A phenylalanine on a strand of the target, a molybdopterin-dependent oxidoreductase from Caulobacterales, marked a binding site bordered by arginine-rich loops.

Target sequence: MRPLLALAATLLLATAAQAQDLKVIVAGRDSVTLSPKDLAALPRAKATIQVKGASVVYEGARLDAVLAQAGVVHGERLMGRYLNQVVVARAQDGFFSVLSLAETDPVYRANPVVVADTVNGHKLDDREGPYRLVVDGDLRPSRAPRQLVSIEVKPAF

Starting minibinder, 89 residues: MTPLQKALKIYFDRAMAGETDKEKEAVIQEAVDFMKEVAKAHGKTMNQNDALQLKHEMEDLIFNVKGVSREQGFLGFADIGEDMLEAAH

Structure prediction before any mutation:
């Protein structure tokens, strides 16, 4: 058997990333740890992003539901001083990106933000997974941290 | 093509030619390190978050993109490299 055929078979058998806990940090409160089981019980959504014009479809727990588990303000009460809140999403390798809290909530935007565990119908592999934060409708992958380990909610100022 | 675009095309072609994910990642890291030196030559700095962003965007073009042709992947390398150079500190 040729080595190239063995390599191709190996690529077809790429394993899904190991499930892990997700840490949610809310300024002024103890952090909350969500297990894979906790995340699997939450409402899900699809989020599609563009990579050089190609659509890539992610799926996972809605971020607004994730934040609600940690007691983050949501829905109609997300106003006034809470519009100053931001979400910092951190990857295992130290990369981070920042969202406003309001953009995660369906009272402000129809396009969900998800803690994705699935891409194009398949579990995320070790490169991206077990979780990736994905903003539906993004035209670039730049703010979608892979290997997501924590989400922090805090005031911008 | 600019000299930068030609260099990034070579890195893209080498990453695509890698036989393992490890080999592909090594080439991607070489491309990121090259861009850090290019930024220095222009009086700029790519900090850790900039370098990680570039690495992840290059990985997305090599490993995770469906429906993107090789020409689109190459142009993606050139575009994100040039954009990062302009956005560097």
């Amino acid at each position: 058997m040729r080595p190239l055929l063995a390599l191709a078979a190996t690529l077809l058998l790429a394993t899904a990333a190991q499930a892990q806990d997700l840490k949610v940090i809310v300024a002024g409160r103890d952090s909350v740890t969500l297990s894979p089981k906790d995340l699997a019980a939450l409402p899900r959504a699809k989020a599609t992003i563009q990579v050089k014009g190609a659509s890539v479809v992610y799926e996972g727990a809605r971020l607004d539901a994730v934040l609600a588990q940690a007691g983050v303000v949501h829905g109609e009460r997300l106003m006034g001083r809470y519009l100053n809140q931001v979400v910092v999403a951190r990857a295992q390798d130290g990369f981070f990106s920042v969202l406003s809290l309001a953009e995660t909530d369906p009272v402000y935007r129809a396009n969900p933000v998800v803690v994705a565990d699935t891409v194009n119908g398949h579990k995320l592999d070790d490169r991206e997974g077990p979780y990736r934060l994905v903003v539906d409708g993004d035209l670039r992958p730049s703010r979608a941290p892979r290997q997501l380990v924590s989400i922090e909610v805090k005031p911008a100022f | 093509m600019t000299p930068l675009q030609k260099a990034l095309k070579i890195y893209f072609d080498r990453a695509m030619a890698g036989e393992t994910d490890k080999e592909k990642e090594a080439v991607i890291q070489e491309a990121v390190d090259f861009m850090k030196e290019v930024a220095k030559a222009h009086g700029k700095t790519m900090n850790q978050n900039d370098a990680l962003q570039l690495k992840h965007e290059m990985e997305d073009l090599i490993f995770n993109v469906k429906g993107v042709s090789r020409e689109q992947g190459f142009l993606g390398f050139a575009d994100i490299g040039e954009d990062m150079l302009e956005a560097a500190h």

All structures and outcomes below were computed, and none was confirmed by experiment. The binder's helix 3 ran from that phenylalanine, F95, past the target's R146 and R132, while helices 2 and 4 added salt bridges. Each variant was built on the parent sequence, meaning the best design up to that point.

The first variant, D21->Y/E57->S/N64->H, replaced acids paired with target R127 and R140, plus an asparagine with no steady partner. It was predicted to perform far worse than the parent sequence. No reliable binding pose emerged, perhaps because two negative charges had been withdrawn from a basic surface.

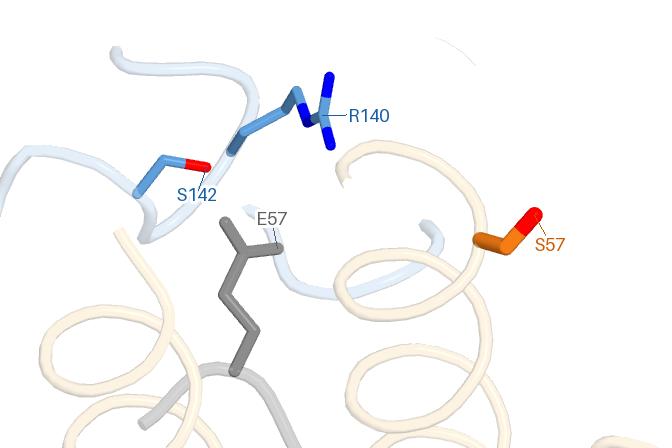
E57->S overlaid on the earlier pose near target R140 and S142, with the old side chain gray, the new one orange and target residues blue. Dashes in these pictures mark polar contacts in a single prediction; only those that persist from model to model count as bonds in the text.

E19->Q/D21->F/E59->R changed a loop residue without steady contacts and the partners of target R127 and R146. Predicted affinity declined sharply, and the binder could not be placed with confidence. An arginine facing R146 may have been repelled, though that mutation was not tested alone.

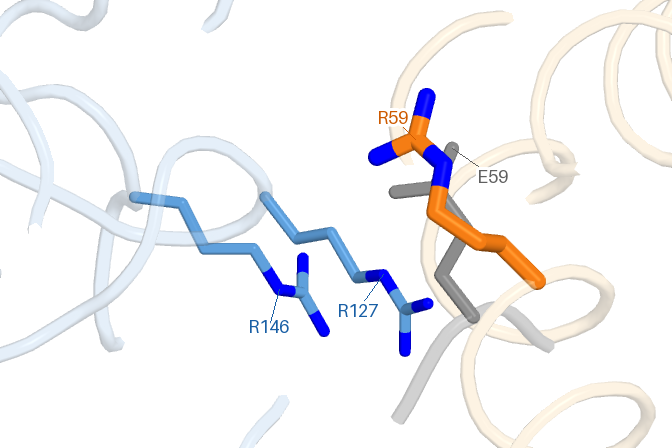
E59->R beside target R127 and R146.

In E25->R/L52->F/E59->D, the old glutamates had paired with target R127 and R146, and the leucine had rested on target D93, G94 and F95. Modelling left affinity much lower than before, with no dependable pose. Charge reversal, added bulk and a shorter reach were all plausible causes.

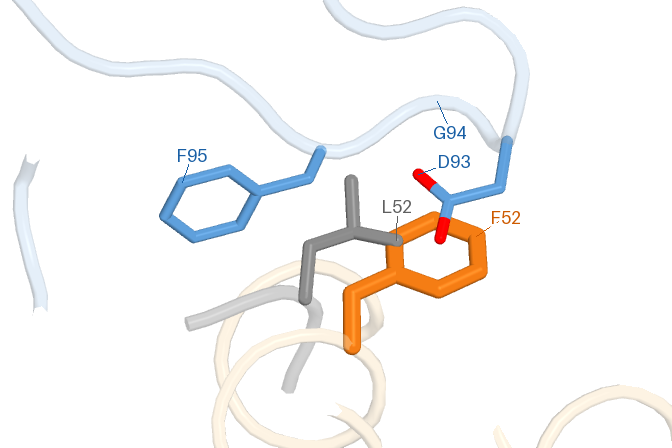
L52->F beside target D93, G94 and F95.

H56->W replaced a helix 3 histidine that hydrogen-bonded to target D93 and lay against F95 and R146. It was a major setback for predicted binding. Tryptophan still touched F95 and R146, but the D93 bond vanished, the pose shifted, and binder N49 lost its bond to the target's F96 backbone. The position probably suited a compact polar ring.

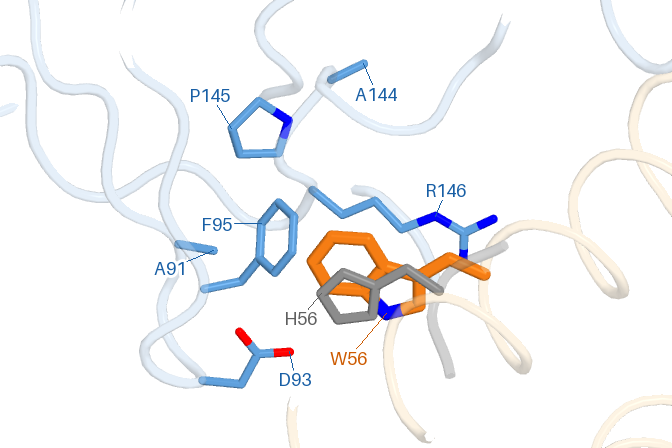
H56->W among target D93, F95 and R146.

E57->D shortened a helix 3 acid that bridged to target R140 and hydrogen-bonded to S142. It produced a gain in computed binding and entered the parent sequence. Aspartate kept the S142 bond, while binder Q53 gained contact with S142 and binder D60 with target V51 and P141. The shorter side chain may have let the helix settle closer, outweighing the loss of the R140 bridge and both helix 2 bridges to target R127.

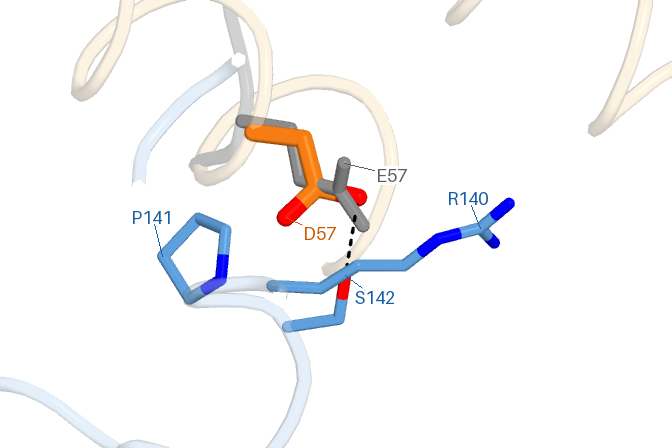
E57->D beside target R140, P141 and S142.

E25->N/N49->D/L52->I altered a glutamate that now only grazed target R127 and two residues covering the target's D93 to F96 stretch. The variant performed far worse than its parent in the prediction, and its placement was uncertain. Aspartate lacks the amide's hydrogen-bond donor and isoleucine branches nearer the backbone, so either could have spoiled the fit along the strand.

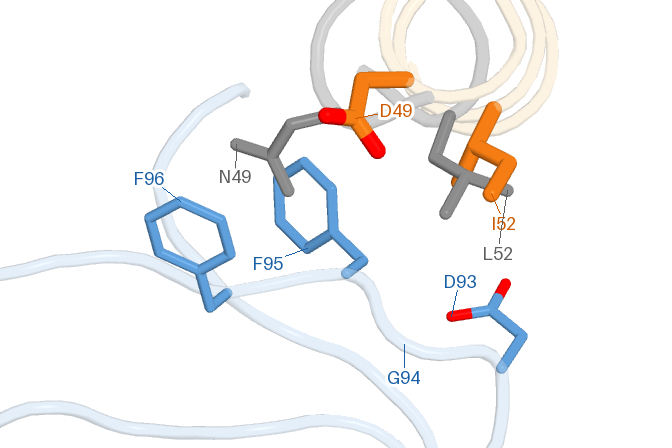
L52->I and N49->D along target D93 to F96.

D60->L/L61->I/F63->Q replaced the acid bridging target R132 and R146, along with residues touching target K52 and R127. Modelled affinity fell steeply, and no convincing complex formed. Leucine between two arginines would leave their charges uncompensated, a likely contributor.

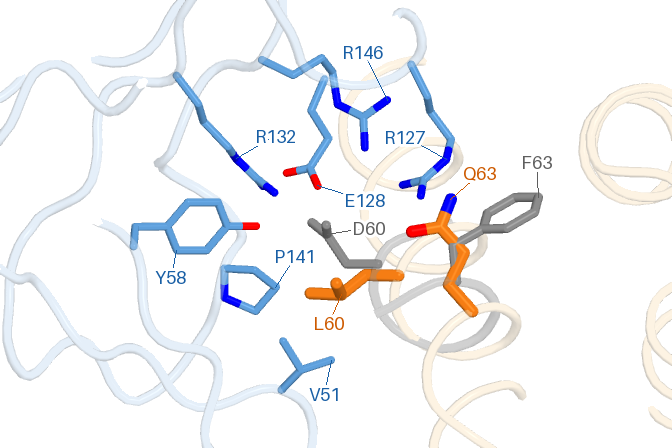
D60->L and F63->Q overlaid on the earlier pose near target R127, R132 and R146.

Q53->E/N64->L changed a glutamine lying against target F95 and S142 and an asparagine by now hydrogen-bonded to target Y58 and E128. The model suggested much lower affinity. In a shifted pose, binder L64 met target K52, and binder E53 bonded to S142 while D57 lost its hold there. The two acids may have competed for one serine, but the mutations' effects could not be separated.

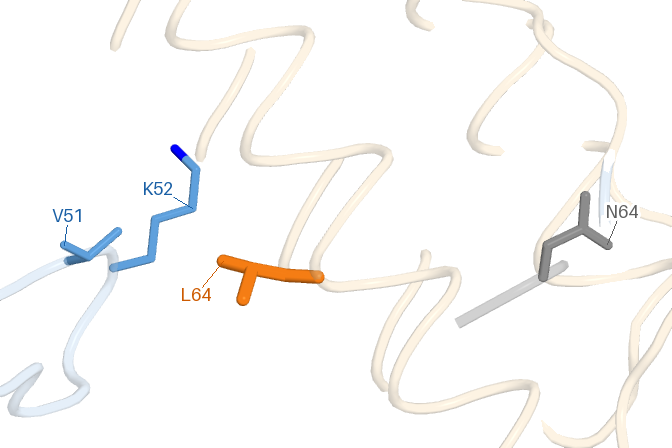
N64->L near target V51 and K52, with the old binder overlaid on the new pose.

L52->M/E59->M put methionines in place of the leucine on target D93 to F95 and the glutamate paired with target R146. This was a severe setback for predicted binding and gave no trustworthy pose. Methionine cannot form a salt bridge, and its flexibility may also have made it a poor substitute for leucine.

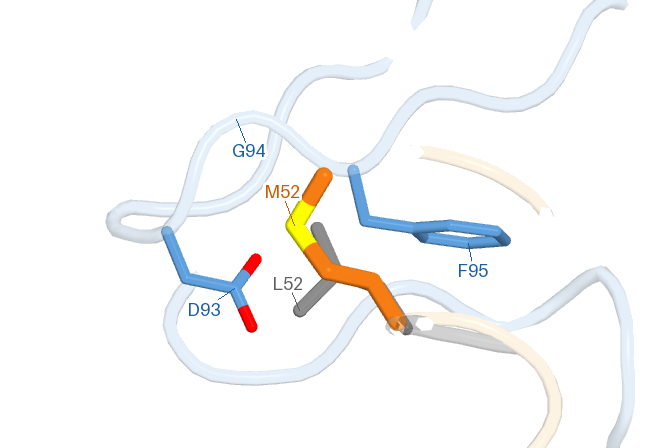
L52->M facing target D93, G94 and F95.

L52->R changed that same leucine alone. It produced a large loss in computed binding. Arginine kept all three target neighbours and added a hydrogen bond to the D93 backbone, while binder D60 lost touch with target V51. These contacts did not readily explain so large a drop, although confining a long, charged side chain may have been costly.

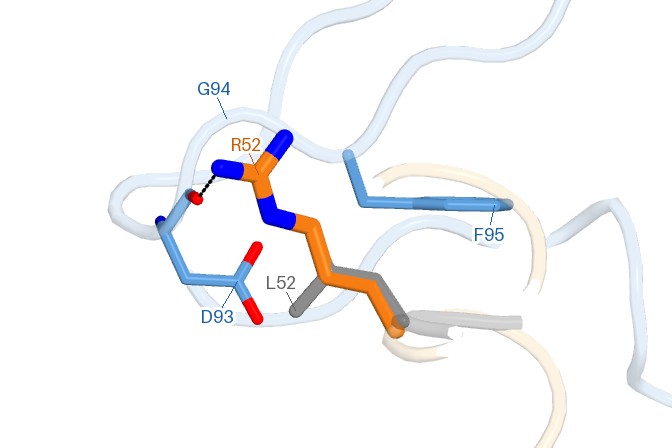
L52->R against target D93, G94 and F95.

N49->Q/G76->N/D79->E lengthened the amide on target F95 and F96 and two helix 4 residues that only brushed target K52. The variant was predicted to perform better and became the parent sequence. Binder Q49 preserved the F96 backbone bond, N76 leaned on K52, and E79 formed a salt bridge with it, although binder D83 lost its bridge to target R140. Longer reach plausibly helped, but no single mutation could be credited.

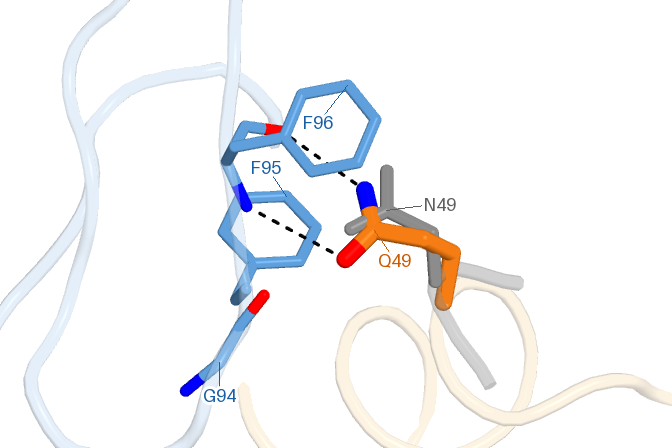
N49->Q beside target G94, F95 and F96.

E59->H/F63->I/E79->D altered the partners of target R146, R127 and K52, respectively. Predicted affinity declined heavily, leaving the pose unresolved. Aspartate at 79 had been compatible with earlier poses, so suspicion fell more on the lost acid at 59 or the lost ring at 63.

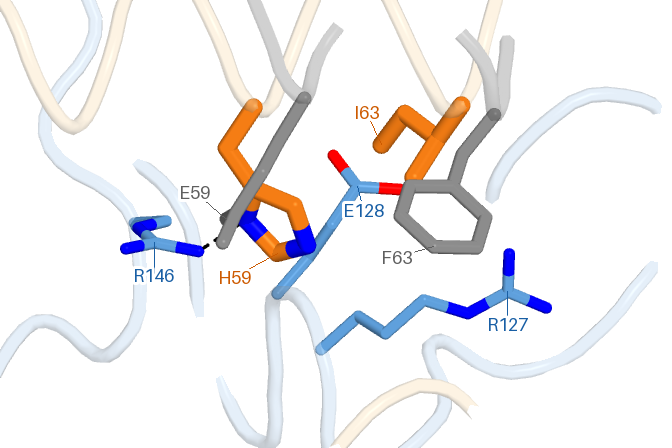
E59->H and F63->I near target R127, E128 and R146.

N64->L/K66->H replaced the asparagine touching target V56 and bonded to Y58, plus a loop lysine with no steady contact. The model put affinity higher than before, and both mutations were carried forward. Leucine kept V56 without the Y58 bond, and H66 found no regular partner. Elsewhere, binder Q49 gained a bond to the target's G94 backbone and binder D60 a bridge to target R127. Leucine against valine is a reasonable hydrophobic match, yet the same mutation had fared badly alongside Q53->E, so its companions probably mattered.

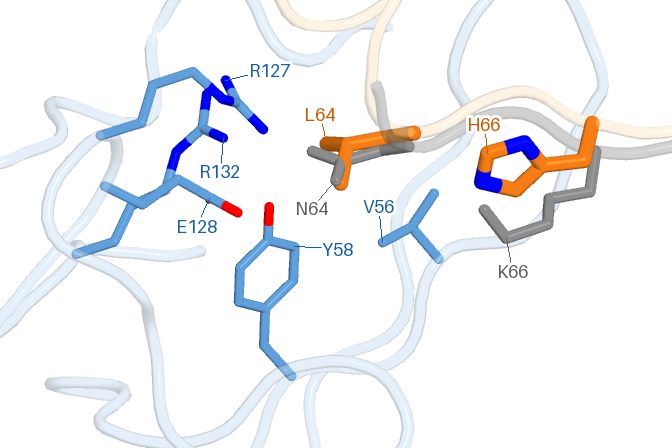
N64->L and K66->H with target V56, Y58 and R127.

E25->D/L61->Q/E79->M changed an acid at the fringe of target R127 and two residues holding target K52. It was a large setback for modelled binding. Binder D25 gained a bridge to R127 as D60 lost one, and Q61 and M79 scarcely reached K52. Releasing that lysine seemed to cost more than the peripheral bridge returned.

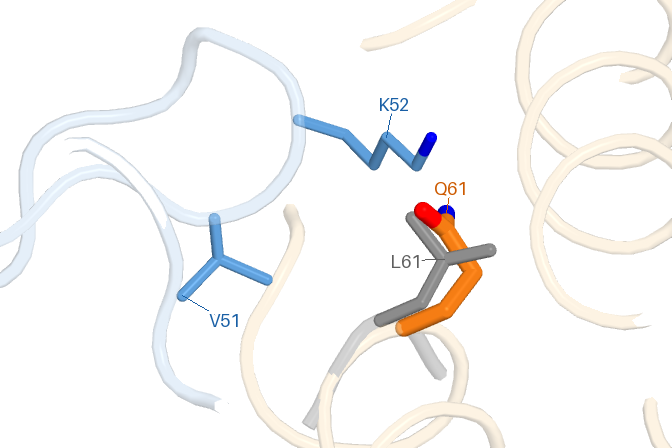
L61->Q beside target V51 and K52.

Q48->D/L52->N replaced a glutamine skimming target D93 and the leucine on D93 to F95. It produced a steep loss in predicted binding. Binder D48 made no steady contact, N52 bonded to the D93 backbone but left target G94, and Q49 lost its G94 bond. As with arginine, a polar bond at 52 apparently failed to replace leucine's nonpolar fit, though the new acid may also have hurt.

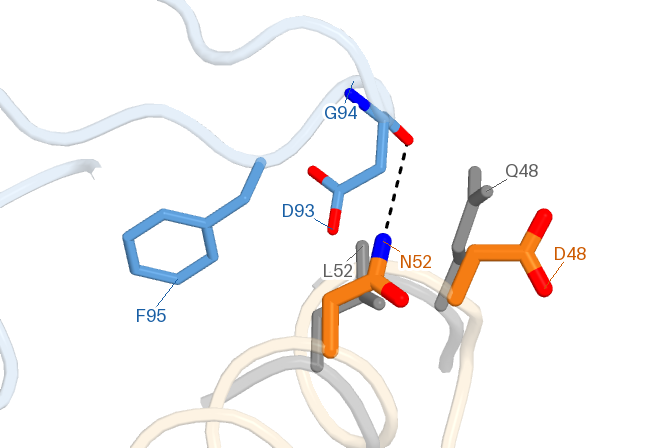
L52->N and Q48->D near target D93, G94 and F95.

L52->I/D60->E/V65->S changed that leucine, the aspartate now bridging three target arginines, and a loop valine on target V51 and A54. The variant was computed to perform far worse than the parent sequence. With no credible pose, the cause stayed open, but even conservative swaps may have disturbed closely fitted positions.

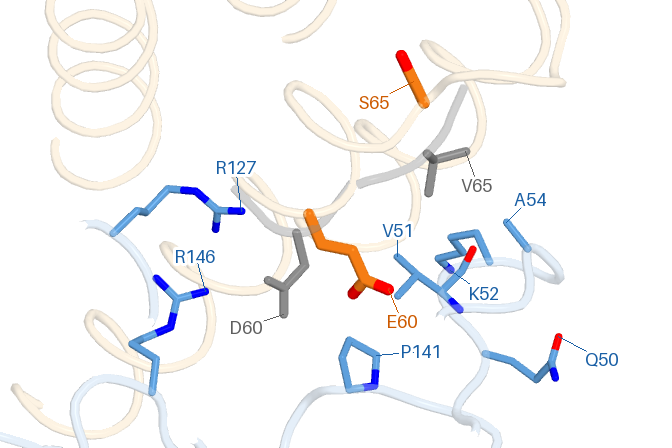
D60->E and V65->S overlaid on the earlier pose near target V51, A54, R127 and R146.

The best design carried N49->Q/E57->D/N64->L/K66->H/G76->N/D79->E. It was predicted to bind far better than the start, with a confidently modelled interface.

Final sequence: MTPLQKALKIYFDRAMAGETDKEKEAVIQEAVDFMKEVAKAHGKTMNQQDALQLKHDMEDLIFLVHGVSREQGFLNFAEIGEDMLEAAH

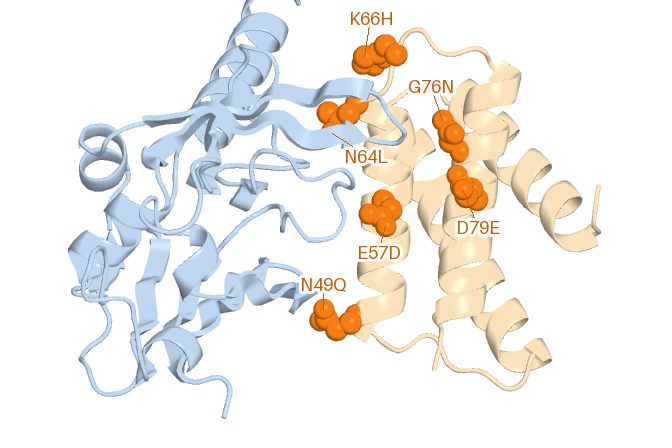
The final complex, with the target pale blue, the binder pale orange and the mutated side chains as orange spheres.

The predictions favored a binder anchored through helix 3. Along the target's D93 to F96 stretch, that meant an amide at binder position 49 for backbone hydrogen bonds, leucine at 52 and histidine at 56. Further along, they favored a short acid at 57 for target S142, glutamate at 59 for R146, and aspartate at 60 among R127, R132 and R146. Hydrophobic residues at binder positions 61, 63, 64 and 65 covered target K52, R127, V56, V51 and A54, while binder N76 and E79 held K52 from helix 4.

The evidence was clearest at 52, 56 and 57, where mutations were tested alone. Elsewhere it rested on combinations. The predictions argued against replacing the leucine at 52, putting a bulky ring at 56, removing the acids at 59 and 60, or loosening the hold on target K52, even in exchange for a new hydrogen bond or salt bridge.